# Substitutions in a minibinder against a DUF2218 protein

The target is a DUF2218 domain-containing protein from Actinomycetes.

Target sequence: MSDERSSTASVSTTSPERYAKQLAAHLGRRAQVRQIDGDTEITFDEGACLLQPGDNVLHLRASSRDEDGLAIVKDVVGRHLERFGQRHELRVDWHDE

Starting binder sequence: SLSEAERRQLYSEIAFVREFIRYLRGKAERLEAAGSEGSLSLARRVREAIAEWEEWLAELEAQ

Co-folded model of the target and the binder:
């Protein structure tokens, strides 16, 4: 069993790069942001989330050292993304691994 | 000093952060009411996050 917990979501959108940029800009005021080969990693004290733009989809991978930190990362990233995509009724449905 | 556009974005961010803190408080209260060891552990982590977001909110409001 690994020390890391993770959860994923695949968010249907025609603007995956725009939302990844918007998340990074908004959350980067209080979190660390790195670009990794076209993907974006946002790192919090509680854990991290990798944002991977795809074809009409934004893939999210949240991770943390423990289940409680994972839950916090999911709330922070997921609620912000749903707010940004509210007009398009974006939904973030997490699947724990 | 902030431009008008920047001031509008700031007010929008303040409103959203307040809403997010309210969401987190509700979550913590529900977890505390559930009372299990796992629920109480997560509630403590959520309350720590609330404190951090409240500090951020105070910084935003001071602008």
């Amino acid at each position: 069993m690994s020390d890391e917990r993770s959860s994923t979501a695949s968010v249907s959108t025609t603007s995956p790069e725009r939302y990844a940029k918007q998340l990074a800009a908004h959350l980067g005021r209080r979190a660390q942001v790195r670009q990794i080969d076209g993907d974006t990693e946002i790192t919090f004290d509680e854990g991290a989330c990798l944002l991977q733009p795809g074809d009409n989809v934004l893939h999210l991978r949240a991770s943390s050292r423990d289940e409680d930190g994972l839950a916090i990362v999911k709330d922070v990233v997921g609620r912000h993304l749903e707010r940004f995509g509210q007009r398009h009724e974006l939904r973030v449905d997490w699947h724990d691994e | 000093s902030l431009s008008e556009a920047e001031r509008r974005q700031l007010y929008s961010e303040i409103a959203f952060v307040r809403e997010f803190i309210r969401y987190l408080r509700g979550k913590a209260e529900r977890l505390e009411a559930a009372g299990s060891e796992g629920s109480l552990s997560l509630a403590r982590r959520v309350r720590e996050a609330i404190a951090e977001w409240e500090e951020w909110l105070a910084e935003l409001e001071a602008q």

All structures here are predicted, and every outcome is computed from their interfaces rather than measured.

## Trial 1: Y23Q and K27I

On the binder's first helix, Y23 lies against target D75 and R79 and hydrogen-bonds to D75, while K27 forms a salt bridge with the same aspartate. What do Y23Q and K27I do?

The variant scores far below the starting design and has no reliable pose. Losing both the ring and the positive charge probably loosens the hold around target D75.

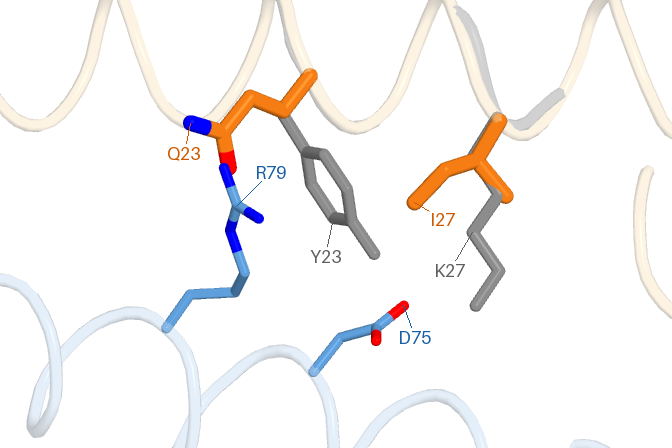
Y23Q and K27I overlaid on the earlier pose, with old side chains gray, new ones orange and target D75 and R79 blue. Here and below, any dashes link polar atoms that lie close in one sampled model; the text goes by what most predictions agree on, which may be fewer bonds.

## Trial 2: F20L and S41A

Binder F20 nestles among target D75, V76, R79 and H80, and binder S41 hydrogen-bonds to target D68. How do F20L and S41A fare?

They give a much poorer predicted binder, whose placement is uncertain. Leucine may be too small to replace the ring, though alanine also gives up a hydrogen-bonding group.

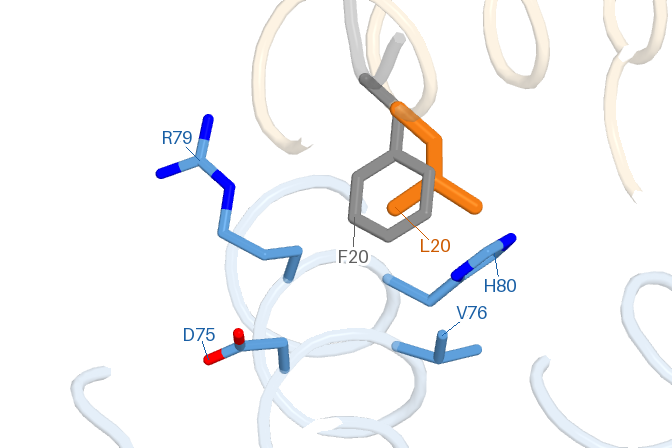
F20L beside target D75, V76, R79 and H80.

## Trial 3: R45D and V46W

On the binder's second helix, R45 forms a salt bridge with target D66 and leans on D68, while V46 touches target I72. What follows from R45D and V46W?

Predicted binding is far worse, and no dependable pose emerges. Aspartate likely repels the acidic patch, and tryptophan may crowd target I72.

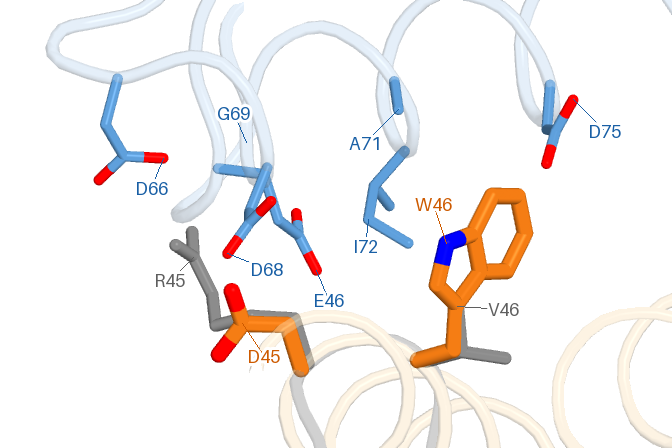
R45D and V46W overlaid on the earlier pose near target D66, D68 and I72.

## Trial 4: S41D and A49T

Binder S41 hydrogen-bonds to target D68, and binder A49 only grazes target E46 and I72. What is the effect of S41D with A49T?

The pair is predicted to be strongly deleterious, leaving the binding mode unresolved. Plausible causes are a negative charge beside target D68 and too little room for a branched threonine.

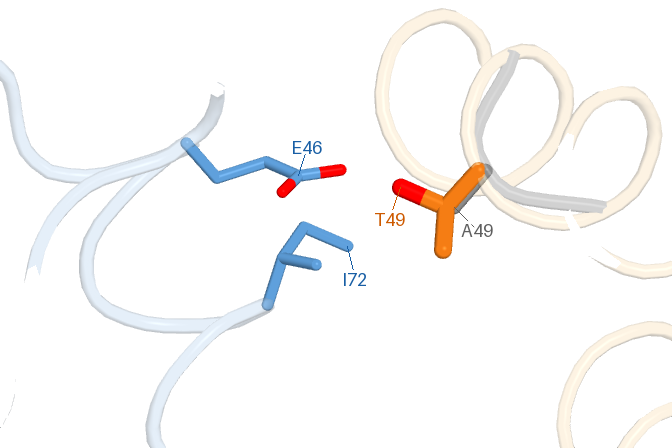
A49T overlaid on the earlier pose beside target E46 and I72.

## Trial 5: E13Y and F16W

Binder E13 rests against target H26, and binder F16 against target H80 and R83. How does the design respond to E13Y and F16W?

It underperforms the starting design in silico. Y13 still meets target H26, and W16 adds target R79 to the earlier partners, so the contacts do not explain the decline.

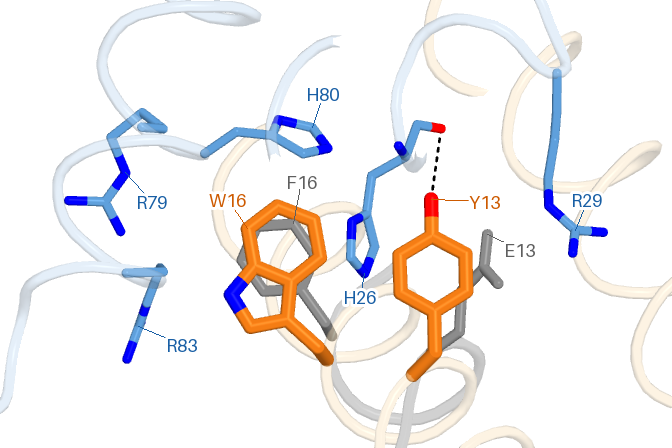
F16W and E13Y with target H26, R29, R79, H80 and R83.

## Trial 6: V46A and W53M

Binder V46 contacts target I72, while binder W53 spans target R30, V76 and H80. What happens with V46A and W53M?

The variant is predicted to bind much worse and cannot be placed with confidence. Both side chains shrink, which probably leaves the target's nonpolar I72 and V76 poorly covered.

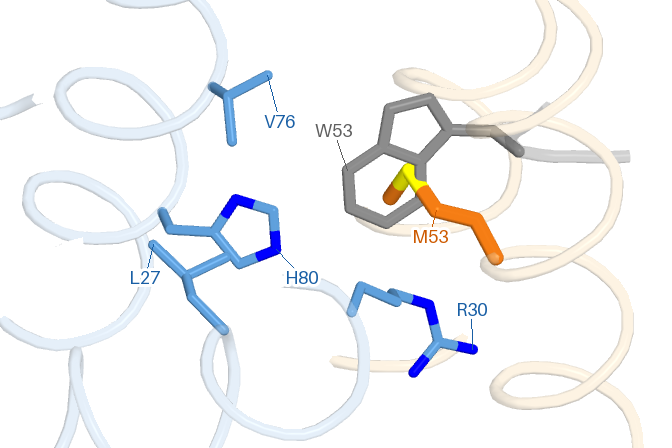
W53M among target L27, R30, V76 and H80.

## Trial 7: E13S and Y23I

Binder E13 touches target H26, and binder Y23 lies along target D75 and R79, hydrogen-bonding to the former. Where do E13S and Y23I leave the design?

It scores far below the start, without a trustworthy pose. As in trial 1, loss of the flat ring at binder position 23 is a possible cause, but E13S could contribute.

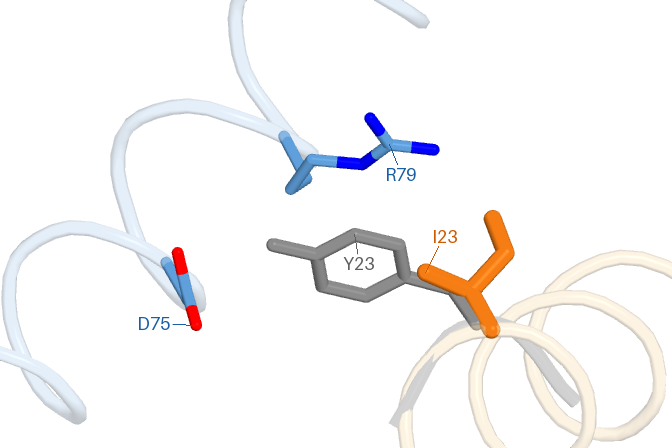
Y23I overlaid on the earlier pose beside target D75 and R79.

## Trial 8: Y23W and S41R

Binder Y23 hydrogen-bonds to target D75 and also touches R79, while binder S41 hydrogen-bonds to target D68. What comes of Y23W and S41R?

The variant outperforms the start in silico and becomes the best design so far, so both substitutions carry forward. W23 loses the hydrogen bond but stays against target D75 and R79, and R41 forms a salt bridge with target D68. The broader ring, the charge pairing or both may be responsible.

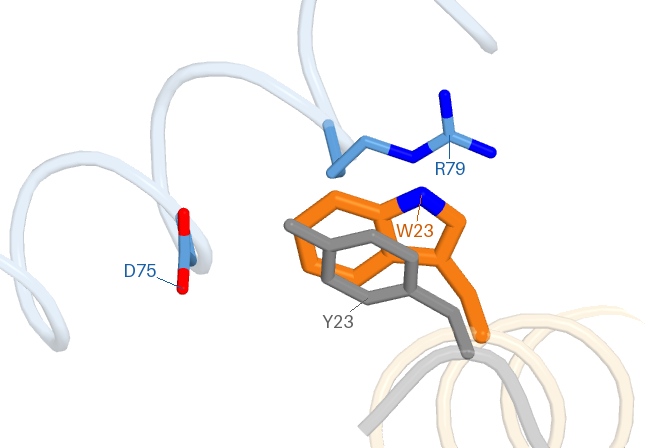
Y23W with target D75 and R79.

## Trial 9: W23F and W53Y

Binder W23 now covers target D75 and R79, and binder W53 sits by target V76 and H80. How do the smaller rings of W23F and W53Y compare?

They make a much poorer predicted binder than the best design so far, with no settled pose. Aromatic character alone seems insufficient at one or both positions.

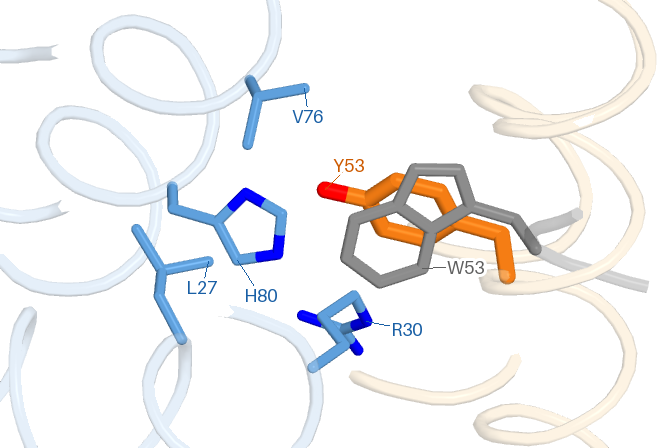
W53Y among target L27, R30, V76 and H80.

## Trial 10: R45Y and V46S

Binder R45 pairs with target D66 and touches D68, and binder V46 meets target I72. What do R45Y and V46S bring?

They are predicted to be highly deleterious, and the pose becomes uncertain. Tyrosine cannot form the salt bridge, and polar serine is probably a poor partner for target I72.

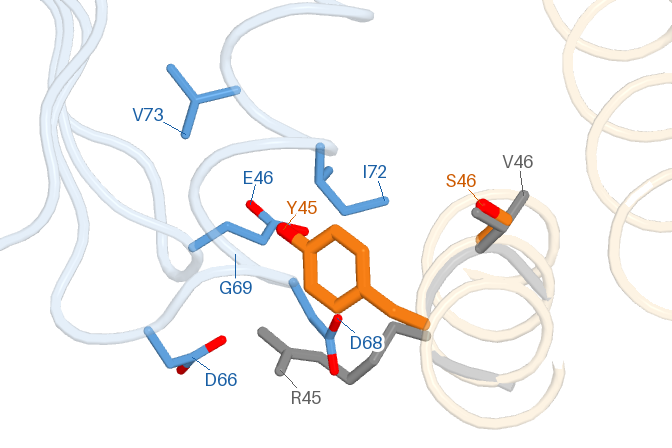
R45Y and V46S overlaid on the earlier pose near target D66, D68 and I72.

## Trial 11: E13P and F20L

Binder E13 now forms a salt bridge with target R29, while binder F20 still contacts target D75, V76, R79 and H80. What results from E13P and F20L?

The variant underperforms badly in silico and lacks a reliable pose. Proline may disrupt the first helix. This second setback involving F20L also suggests that the ring matters, although neither trial isolates it.

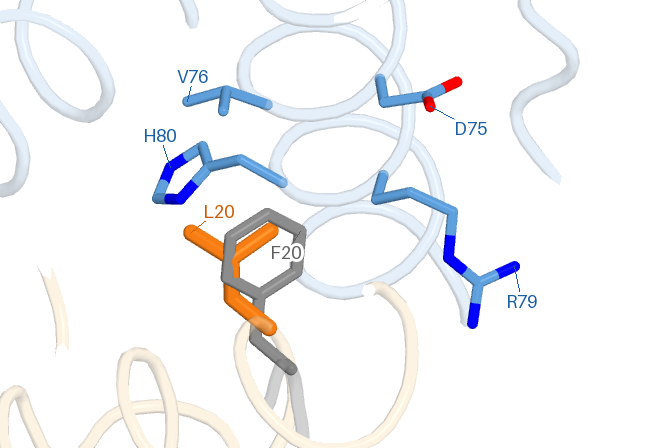
F20L with target D75, V76, R79 and H80.

## Trial 12: F16I and E37P

Binder F16 presses against target H80, R83 and F84, whereas binder E37 has no consistent target partner. How do F16I and E37P turn out?

The variant is predicted to bind far better and becomes the best design so far, keeping both substitutions. I16 contacts target H26 and R83, while P37 still makes no lasting contact. A compact nonpolar side chain may seat the first helix better, or proline may stiffen the start of the second; their effects cannot be separated.

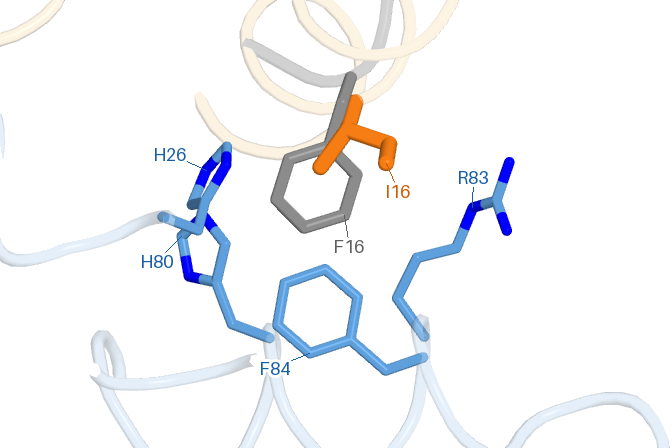
F16I with target H26, H80, R83 and F84.

## Trial 13: R45K and E59A

Binder R45 forms a salt bridge with target D66 and rests on D68, while binder E59 has no regular contact. What changes with R45K and E59A?

The variant scores far below the best design so far. K45 keeps the salt bridge but loses target D68, and the pose shifts. Binder Q9 gains target H26, binder E13 trades target R29 for H80, and binder F20 loses target R79 and H80. Arginine's shape, beyond its charge, may help hold the binder in position.

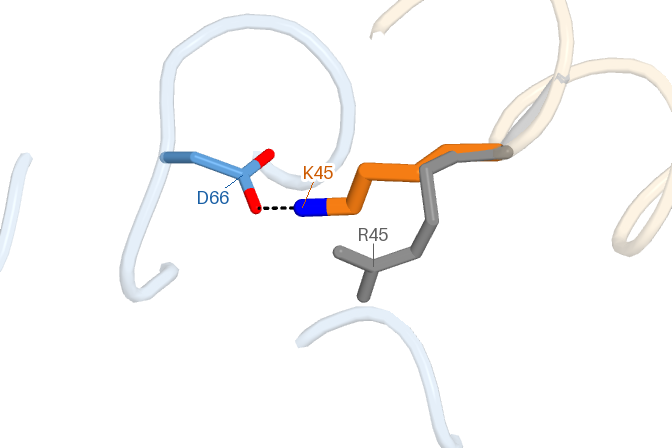
R45K near target D66, with the old binder overlaid on the new pose.

## Trial 14: L42Y and W56E

Binder L42 fits against target D68 and A71, and binder W56 against target R30. How do L42Y and W56E perform?

Predicted binding is much worse, with no clear placement. Tyrosine may be too bulky here, and glutamate, despite its complementary charge, lacks the broad face that tryptophan offers target R30.

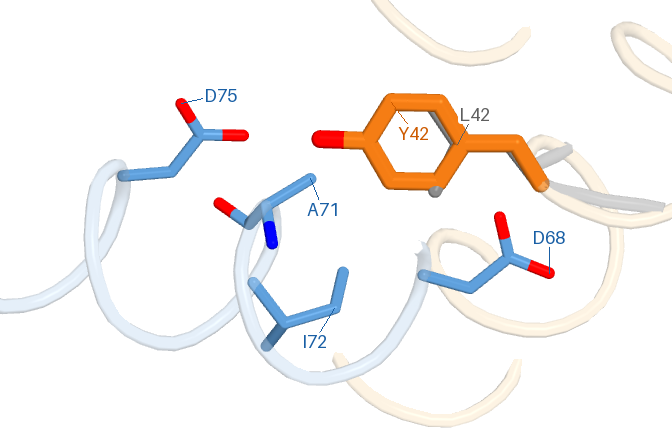
L42Y overlaid on the earlier pose near target D68, A71, I72 and D75.

## Trial 15: E13D and W23F

Binder E13 pairs with target R29, and binder W23 lies over target D75 and R79. What do the conservative substitutions E13D and W23F do?

Together they are predicted to be strongly deleterious. In a shifted pose, D13 forms a salt bridge with target R18 and a backbone hydrogen bond with target Q22, while F23 moves to target R29. Binder K27 and V46 lose their packing against target D75 and I72, respectively. The smaller side chains may be unable to anchor the earlier arrangement.

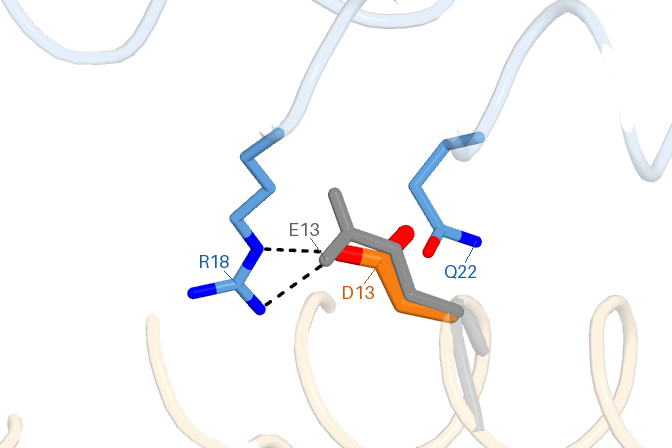
E13D near target R18 and Q22, with the old binder overlaid on the new pose.

## Trial 16: I16Q and W23Q

Binder I16 touches target H26 and R83, and binder W23 touches target D75 and R79. What happens when I16Q and W23Q put glutamine at both sites?

The result is a far poorer predicted binder with an unresolved pose. Flexible, polar glutamine probably cannot reproduce the packing at one or both sites.

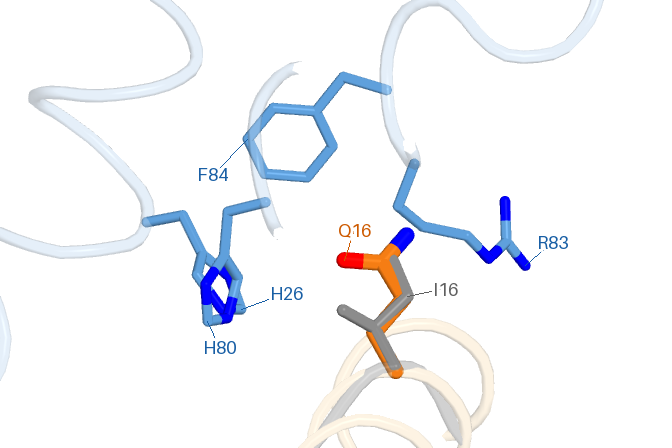
I16Q overlaid on the earlier pose near target H26, H80, R83 and F84.

## Trial 17: I16Q and R45N

Binder I16 meets target H26 and R83, while binder R45 engages target D66 and D68. How does I16Q fare alongside R45N?

The variant greatly underperforms the best design so far in silico, and no convincing pose appears. Short, neutral asparagine cannot make the salt bridge, and glutamine may again pack poorly.

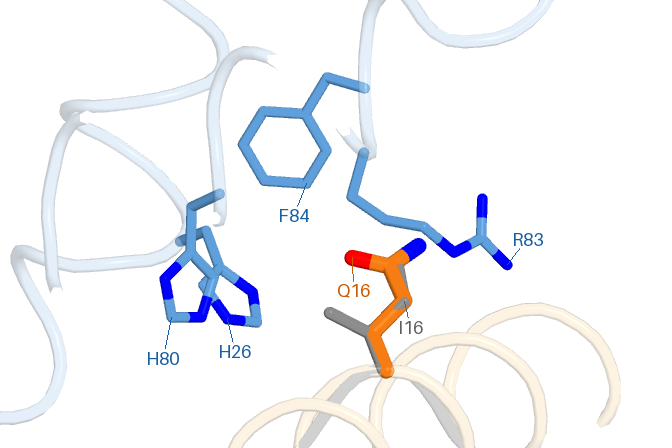
I16Q superimposed on the earlier pose beside target H26, H80, R83 and F84.

## What this target wants from a binder

The best design overall comes from trial 12. It carries F16I, Y23W, E37P and S41R and is predicted to bind far better than the start.

Final binder sequence: SLSEAERRQLYSEIAIVREFIRWLRGKAERLEAAGSPGSLRLARRVREAIAEWEEWLAELEAQ

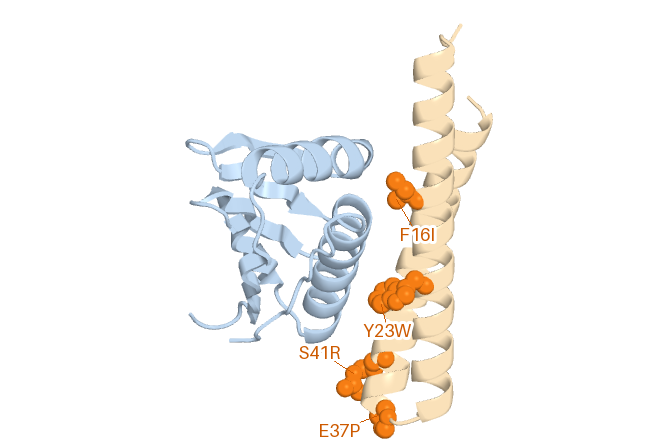
The final complex, with the target pale blue, the binder pale orange and side chains that differ from the start as orange spheres.

Because substitutions come in pairs, preferences at single positions are inferences. On the binder's first helix, the predictions favor compact, nonpolar I16 against target H26 and R83, with aromatic F20 and W23 over the target helix bearing D75, V76, R79 and H80. Binder E13, E19 and K27 add salt bridges to target R29, R83 and D75, respectively.

On the second helix, they favor modest nonpolar side chains at L42, V46 and A49 around target A71 and I72. Large rings suit W53, against target V76 and H80, and W56, against target R30, while R45 suits the target's acidic D66 and D68. Binder P37 and R41 accompany predicted gains, though neither is among the final steady contacts.

The predictions argue against smaller side chains at binder positions 20, 23 and 53, acidic ones at 41 or 45, and bulky or polar ones at 16. They also disfavor every tested replacement of binder V46 or R45, even the charge-preserving R45K.